Side-chain changes in a nanobody modelled against a Mariprofundus TonB family protein

A methionine on a target helix lay at the heart of the site, with several side chains of the nanobody (VHH) binder gathered around it. The target was a TonB family C-terminal domain-containing protein from Mariprofundus, or possibly one domain of it. All structures and outcomes described here were computer predictions, and none was measured in a laboratory.

Target sequence: MVKTVKKQASAQNNTAEASPSDSELPQEQASVAYRPASTNPGAMPADVEQMILTQISYPRQARRKGWQGKATFHLNVREQKLAKLDLFHSSGYELLDRAAMRGIQAVGKLPLANGLYSLPVEFRLQ

Starting binder sequence: QVQLVESGGGLVQAGDSLRLSCAASGRISDDYLMGWFRQAPGKERERVASIFSKLGIIDYADSVKGRFTISRDNAKRTLYLQMNTLKPEDTAVYYCAAKYGITNSYWGQGTQVTVSS

Structure prediction before any mutation:
């Protein structure tokens, strides 16, 4: 059986698209920030996405006011935990964005491989 | 339709244990999140513990970790909350919930837990 080694799969190197922050501060990422971010966020498995979304509560005040919107978050997952959470695109309402963040951060275990994931969060009233 | 009925609340002293039960009926598939929430007077309702059965993922509020245990009996369609080492600050109405997505949630009427010092 040929093992196509993944030695290059975790390659540090894919010189990715510059993220907005890669041109300004080489410092915050300690020892490896000099390369452009190389990966786009991956999609989540549907059942994991459903689990995370279900941890989010629609705020009562927002429901009464009819506030709706779609946010996008980027989740950096390490060792099946949330290592970093970034709001990539706001829903348009701080109350909704904060409710989403609270729910996402409340998930203790994330059954995902290490990596960056995109999570769309839609607050919609039927 | 989902119907939830809580039981097992009561008045106890600090340090005691209680076990809450939530009998669930109706359609509850394993992609629902089942959980316990509580609301003390003058405070907002907060999550205490939850289980997402499809993935076997259990979460607890920091204030109850190590003291409370959520569990489920599939045969009886019952969700439990074992509450050990109760403190006066655990005093609240406890609600069972079944949630699907951001918008859909079903709630029981709640059971009072009062912990006297």
């Amino acid at each position: 059986m040929v093992k196509t080694v993944k030695k290059q799969a975790s390659a540090q190197n894919n010189t990715a698209e510059a993220s907005p922050s890669d041109s300004e501060l080489p410092q915050e990422q300690a020892s490896v920030a000099y390369r452009p971010a190389s990966t786009n966020p991956g999609a989540m498995p549907a059942d994991v996405e459903q689990m995370i979304l279900t941890q989010i509560s629609y705020p009562r005040q927002a429901r009464r006011k009819g506030w709706q919107g779609k946010a996008t978050f980027h989740l950096n997952v390490r060792e099946q935990k949330l290592a970093k959470l970034d709001l990539f695109h706001s829903s348009g309402y701080e109350l909704l964005d904060r409710a989403a963040m609270r729910g996402i951060q409340a998930v203790g275990k994330l059954p995902l491989a290490n990596g960056l994931y995109s999570l769309p969060v839609e607050f919609r009233l039927q | 339709q989902v119907q939830l009925v809580e039981s097992g609340g009561g008045l106890v002293q600090a340090g005691d244990s209680l076990r809450l039960s939530c009998a669930a009926s109706g359609r509850i598939s394993d992609d629902y999140l089942m959980g316990w929430f509580r609301q003390a007077p003058g405070k907002e309702r907060e999550r205490v513990a939850s289980i997402f059965s499809k993935l076997g993922i259990i979460d607890y509020a920091d204030s109850v970790k190590g003291r409370f245990t959520i569990s489920r009996d599939n045969a009886k369609r019952t969700l439990y909350l074992q509450m050990n080492t109760l403190k006066p600050e655990d005093t609240a109405v406890y609600y069972c919930a079944a949630k699907y997505g951001i918008t859909n949630s079903y709630w029981g009427q709640g059971t009072q837990v009062t912990v006297s010092s």

Residues were numbered sequentially along each chain, without an antibody numbering scheme. The methionine was target M51, on a helix running through D47 to Q55. The binder's CDR1 and CDR2 lay against this helix, with CDR2 also reaching the target's V107 to P111 loop, while CDR3 extended toward target Y58, R63, F123 and R124. Every change was made in the binder, and each mutant was built on and compared with the best design so far, initially the starting sequence.

The first mutant carried I57V in CDR2, where the isoleucine had rested against target M51, K109 and P111. It was predicted to grip the target about as tightly as the best design so far and was not kept. Valine lost target K109 but held M51 and P111, and binder L55 now reached P111 too. A slightly shorter branched side chain apparently covered this nonpolar patch adequately.

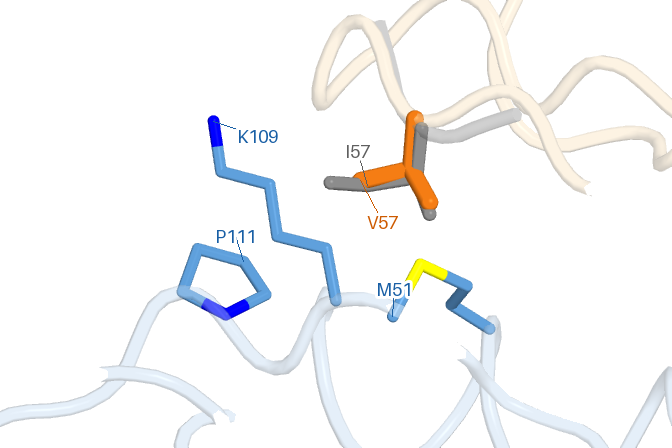
I57V beside target M51, K109 and P111, with the old side chain gray, the new one orange and target residues blue. The close-ups each come from a single predicted structure, whose polar contacts are dashed; the discussion ignores those that don't recur across predictions.

L55Q+D59E altered CDR2 at two points. Binder L55 had lain against target D47, V48 and M51, while binder D59 had touched target V107 and hydrogen-bonded to Q55 and the G108 backbone. Computationally, this mutant bound far less favorably than the best design so far. Glutamine kept target M51 and bonded to the D47 backbone but left V48. Glutamate bonded to the target's G108 and K109 backbone but gave up Q55 and V107. The new hydrogen bonds probably did not repay the lost contacts, although the two changes could not be separated.

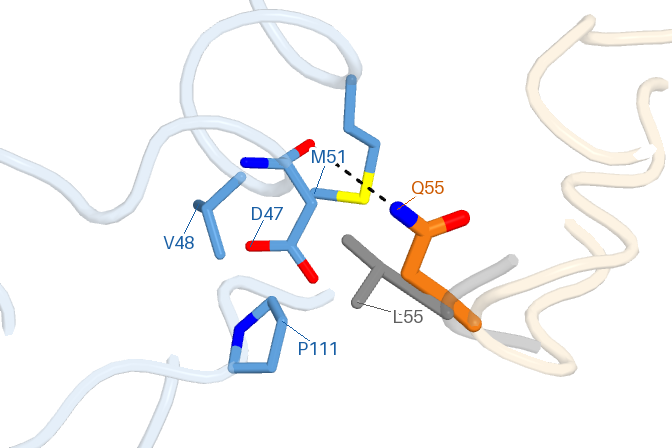
L55Q with target D47, V48, M51 and P111.

L55Q+T103F combined the same replacement of the helix-facing leucine with a change in CDR3. Binder T103 had hydrogen-bonded through its backbone to target R63, and also to the backbone of target R124. In the model, the pair seemed highly unfavorable to binding. The binder shifted, glutamine retained only target M51, and phenylalanine leaned on target R124 without the threonine's bonds. Binder I102 also slipped off target F123. Lost nonpolar contact and lost polar anchoring may both have contributed.

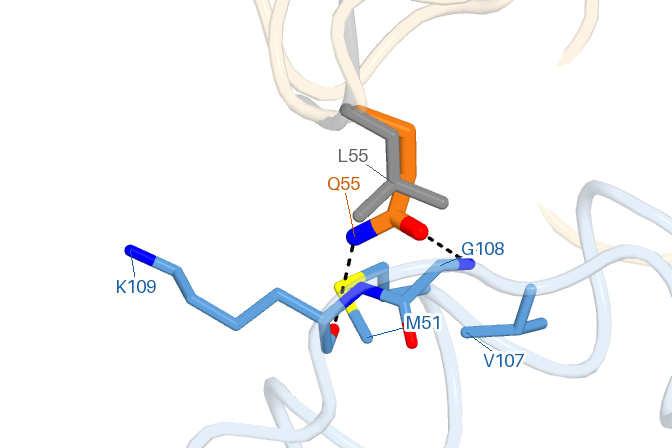
L55Q with target M51, V107, G108 and K109, the old binder superimposed on the new pose.

D31E lengthened an acidic CDR1 side chain that had only grazed target Q50. Predicted binding was essentially unchanged, and aspartate was retained. Glutamate made the same marginal contact, so extending the same charge at the rim of the interface seemed to offer nothing.

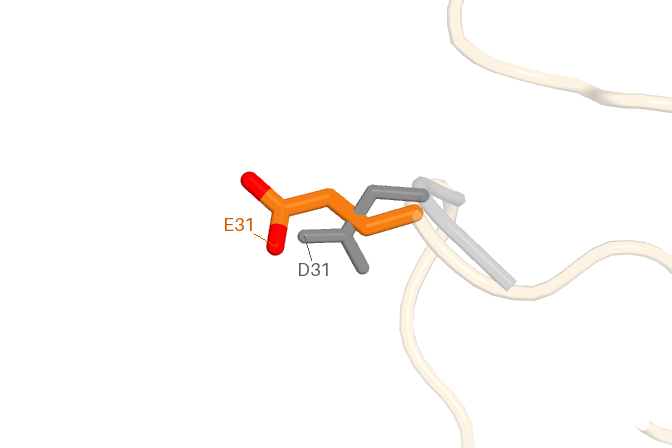
D31E, with no target residue near enough to be drawn.

L55W+T103I enlarged the binder leucine on target D47, V48 and M51 and replaced the threonine bonded to target R63 and R124. The mutant was expected to come out behind the best design so far. Tryptophan reached target P111 but lost V48, and isoleucine traded the threonine's hydrogen bonds for contact with target Y58. A salt bridge appeared between binder K54 and target D47. Neither it nor the added nonpolar bulk appeared to make up for the losses.

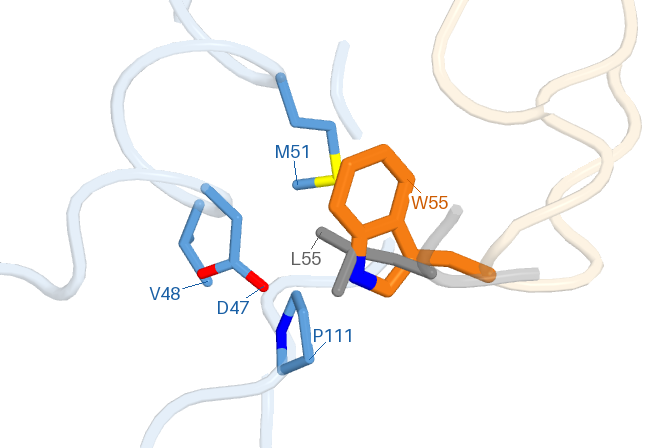
L55W with target D47, V48, M51 and P111.

L33I changed a CDR1 leucine seated against target T54 and Q55. With this change, the binder was predicted to hold the target more loosely. Isoleucine touched target M51 and T54 but left Q55, while binder L55 lost target M51. Because the two isomers differ in where they branch, shape probably mattered here as well as hydrophobicity.

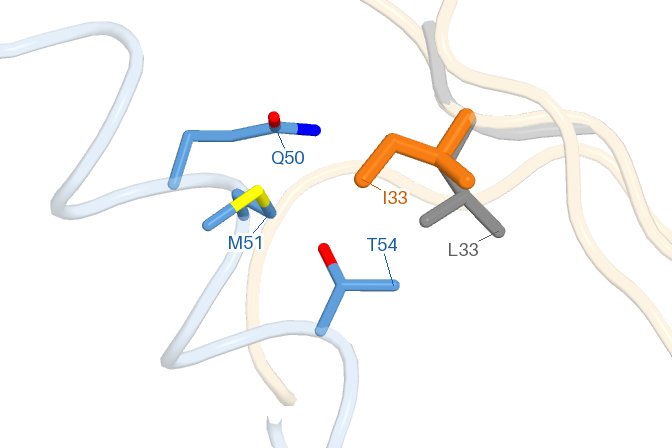
L33I with target Q50, M51 and T54, the old binder superimposed on the new pose.

S50R+Y100T replaced a CDR2 serine that had brushed target Q55 and a CDR3 tyrosine that had rested on target Q50. Its computed binding compared unfavorably with that of the best design so far. Arginine hydrogen-bonded to target Q55, whereas threonine only skimmed Q50 and T54. Binder R47 and D59 lost their bonds to the target backbone at A106 and G108. Arginine may have crowded its neighbors, but neither change was tested alone.

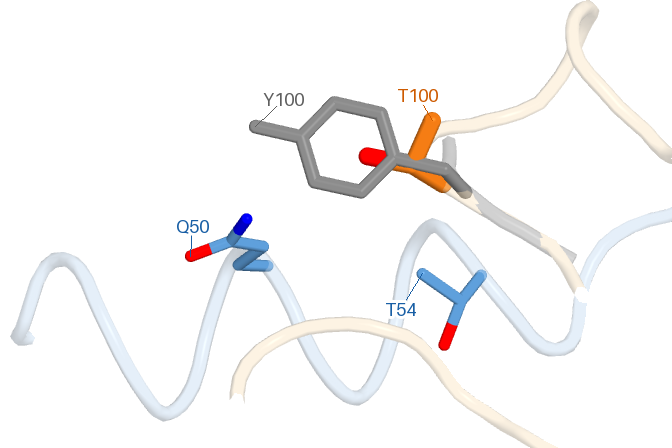
Y100T with target Q50 and T54.

Y100F removed only the hydroxyl from the binder tyrosine lying on target Q50. It seemed inconsequential for predicted binding and was not adopted. The ring stayed on Q50, suggesting that the hydroxyl contributed little. The backbone hydrogen bond from binder G101 to target T54 disappeared without evident cost.

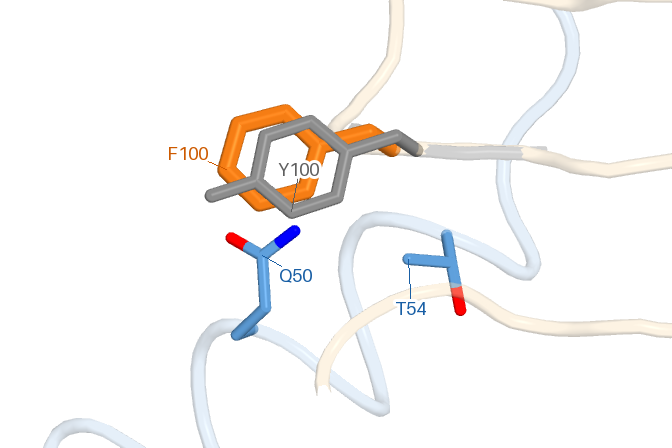
Y100F with target Q50 and T54.

D59P+T103V replaced two polar binder residues, the aspartate that had engaged target Q55, V107 and G108 and the threonine bonded to target R63 and R124. Modelled binding was severely impaired. Proline kept only a faint contact with target V107, and valine settled against target Y58. Valine resembles threonine in shape but lacks its hydroxyl, and proline has no hydrogen-bonding side chain, so lost polar anchors at both sites were a likely cause.

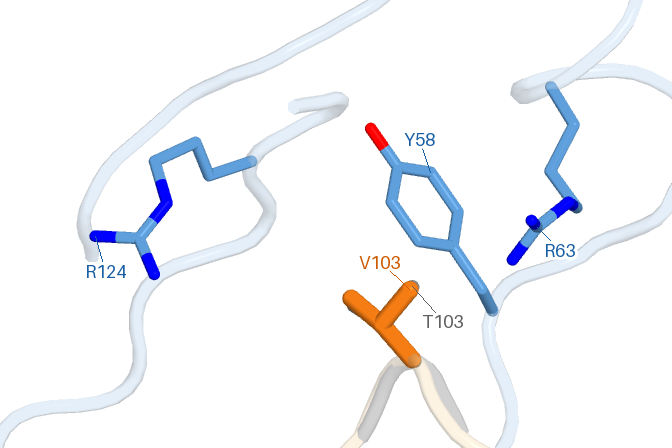
T103V with target Y58, R63 and R124.

D59P alone removed the binder aspartate's links to target Q55, V107 and G108 while leaving binder T103 intact. It was expected to fall behind the best design so far. Proline merely brushed target Q55, A106 and V107, consistent with a useful role for the aspartate's hydrogen bonds. The deficit was smaller than for D59P+T103V, implying that T103V had added a cost of its own.

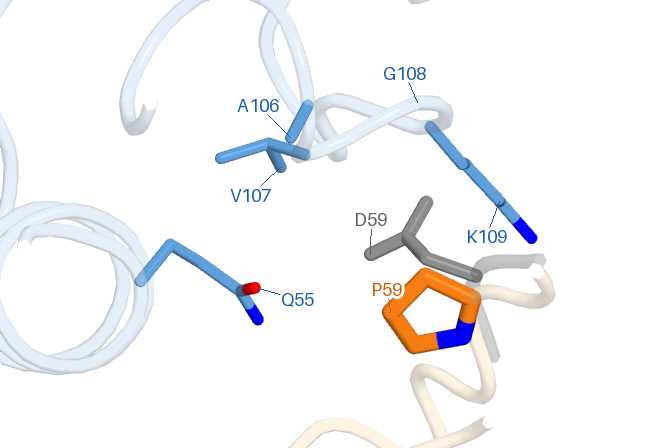
D59P with target Q55, A106, V107, G108 and K109.

I57F put an aromatic ring in place of the binder isoleucine touching target M51, K109 and P111. The binder was then predicted to grip less tightly than the best design so far. Phenylalanine touched the same residues, and the only loss, the bond from binder G101 to target T54, had been tolerated in Y100F. The contacts therefore did not explain the result, although the tolerance of valine suggested a preference for compact aliphatic side chains.

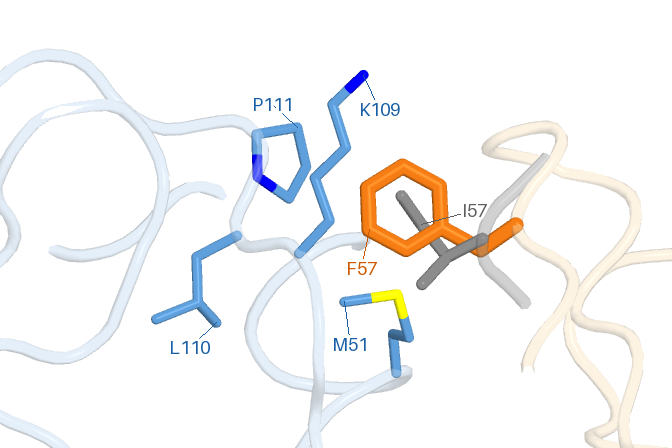
I57F with target M51, K109, L110 and P111.

S50G+Y100R removed the binder's serine side chain near target Q55 and exchanged its tyrosine on target Q50. Computationally, this mutant bound less well. Glycine made no persistent contact, arginine still lay against target Q50, and binder T103 lost its bond to target R63. Both mutants altered at binder S50 had now fared poorly, hinting that serine was useful, but each also carried a change at binder position 100.

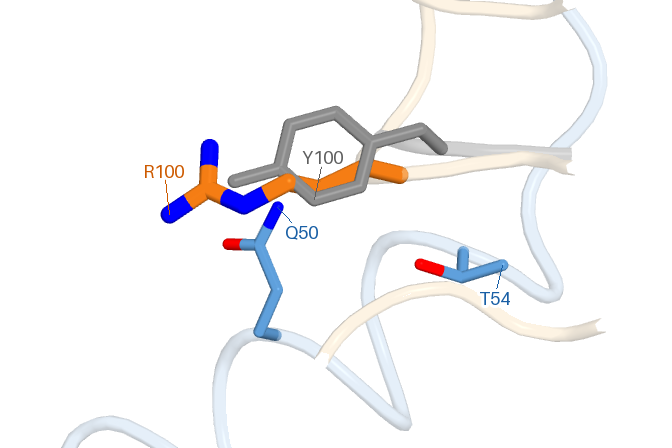
Y100R with target Q50 and T54.

D31N+Y100K neutralized the binder aspartate grazing target Q50 and replaced the tyrosine resting on that same residue. The pair seemed favorable to predicted binding, and this mutant became the best design so far. Asparagine now lay against target Q50, lysine lightly touched T54, and binder K99 gained a bond to the target I56 backbone. The bonds to target A106 and G108 were lost, so their loss alone was unlikely to explain earlier setbacks. A neutral amide may have suited Q50, and the added positive charge may have suited a helix bearing D47, but neither change could be credited separately.

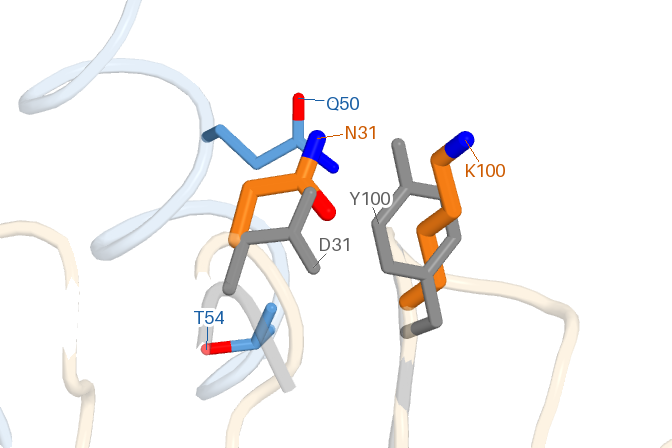
D31N+Y100K with target Q50 and T54.

G101A added a methyl group to a CDR3 glycine that, in the new background, only skimmed target L53 and T54. The mutant's predicted binding was greatly impaired. Alanine made the same faint contacts, but binder T103 lost its hydrogen bonds to target R63 and R124. The effect was probably indirect, through the way the loop presented that threonine.

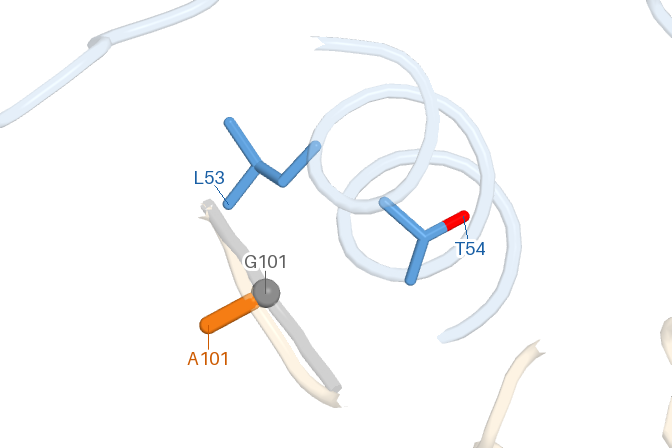
G101A with target L53 and T54.

G101S placed a hydroxyl-bearing side chain at the same glycine beside target L53 and T54. It was expected to come out ahead of the best design so far, and it was carried forward with D31N+Y100K. Serine itself only grazed target T54, but binder L33 gained contact with target Q55, binder R47 bonded to Q55 and the A106 backbone, and binder T103 kept its bonds. Since serine is larger than alanine, simple crowding could not explain the alanine result. The hydroxyl may have favored a better loop conformation, though the contacts did not show how.

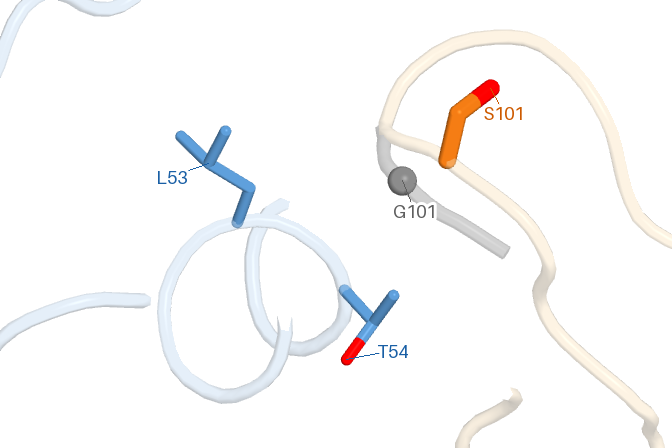
G101S with target L53 and T54.

F52V+I102E changed a CDR2 phenylalanine lying on target Q50 and M51 and a CDR3 isoleucine nestled among target L53, I56, Y58 and F123. This mutant was predicted to hold the target far more loosely than the best design so far. It could not be placed reliably on the target, so no new contacts could be assigned. Shrinking the cover over M51 and introducing a charge into a hydrophobic pocket were both plausible causes.

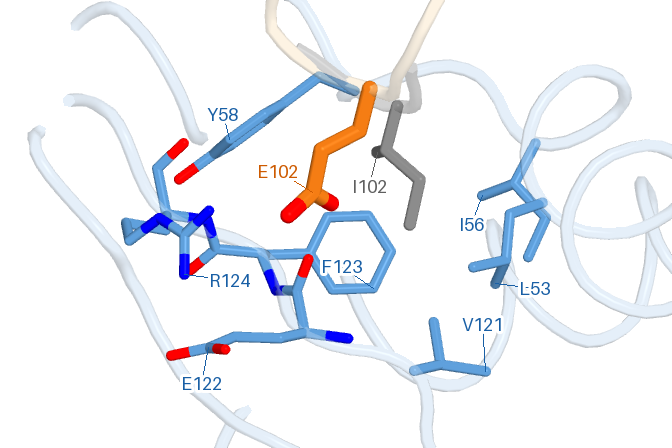
I102E with target L53, I56, Y58 and V121 to R124, the mutant superimposed on the earlier design's pose.

The best design overall carried D31N+Y100K+G101S. It was predicted to bind far better than the starting binder, and its interface was modelled with confidence.

Final binder sequence: QVQLVESGGGLVQAGDSLRLSCAASGRISDNYLMGWFRQAPGKERERVASIFSKLGIIDYADSVKGRFTISRDNAKRTLYLQMNTLKPEDTAVYYCAAKKSITNSYWGQGTQVTVSS

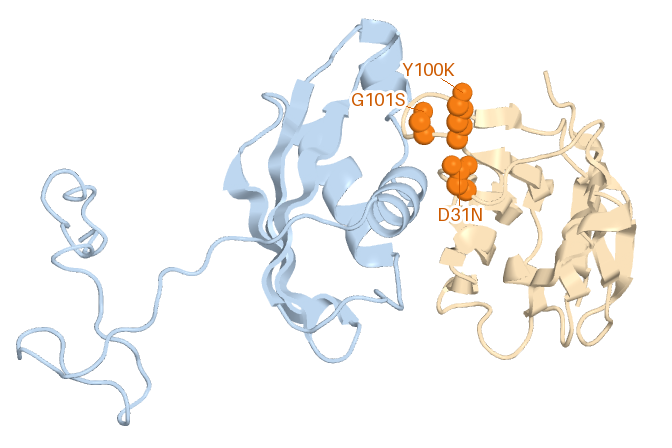
The whole final complex, with the target pale blue, the binder pale orange and side chains differing from the start as orange spheres.

The predictions favored nonpolar cover of the target helix around V48, M51 and T54, supplied by leucines at binder positions 33 and 55, phenylalanine at 52 and a compact isoleucine or valine at 57. They also favored keeping binder I102 in the pocket of target L53, I56, Y58 and F123, although the evidence for positions 52, 55 and 102 came only from paired changes. Polar anchors flanked this core: binder R47 and S50 at target Q55, binder D59 at the G108 backbone, binder K99 along T54 to S57, and binder T103 at R63 and R124. The modelled gains came from binder N31 with K100 near target Q50, and from serine at binder position 101. The predictions disfavored isoleucine at binder position 33, phenylalanine at 57, proline at 59 and especially alanine at 101, along with combinations that replaced binder S50, put polar or charged residues on the nonpolar patches, or exchanged binder T103 for a hydrophobic side chain.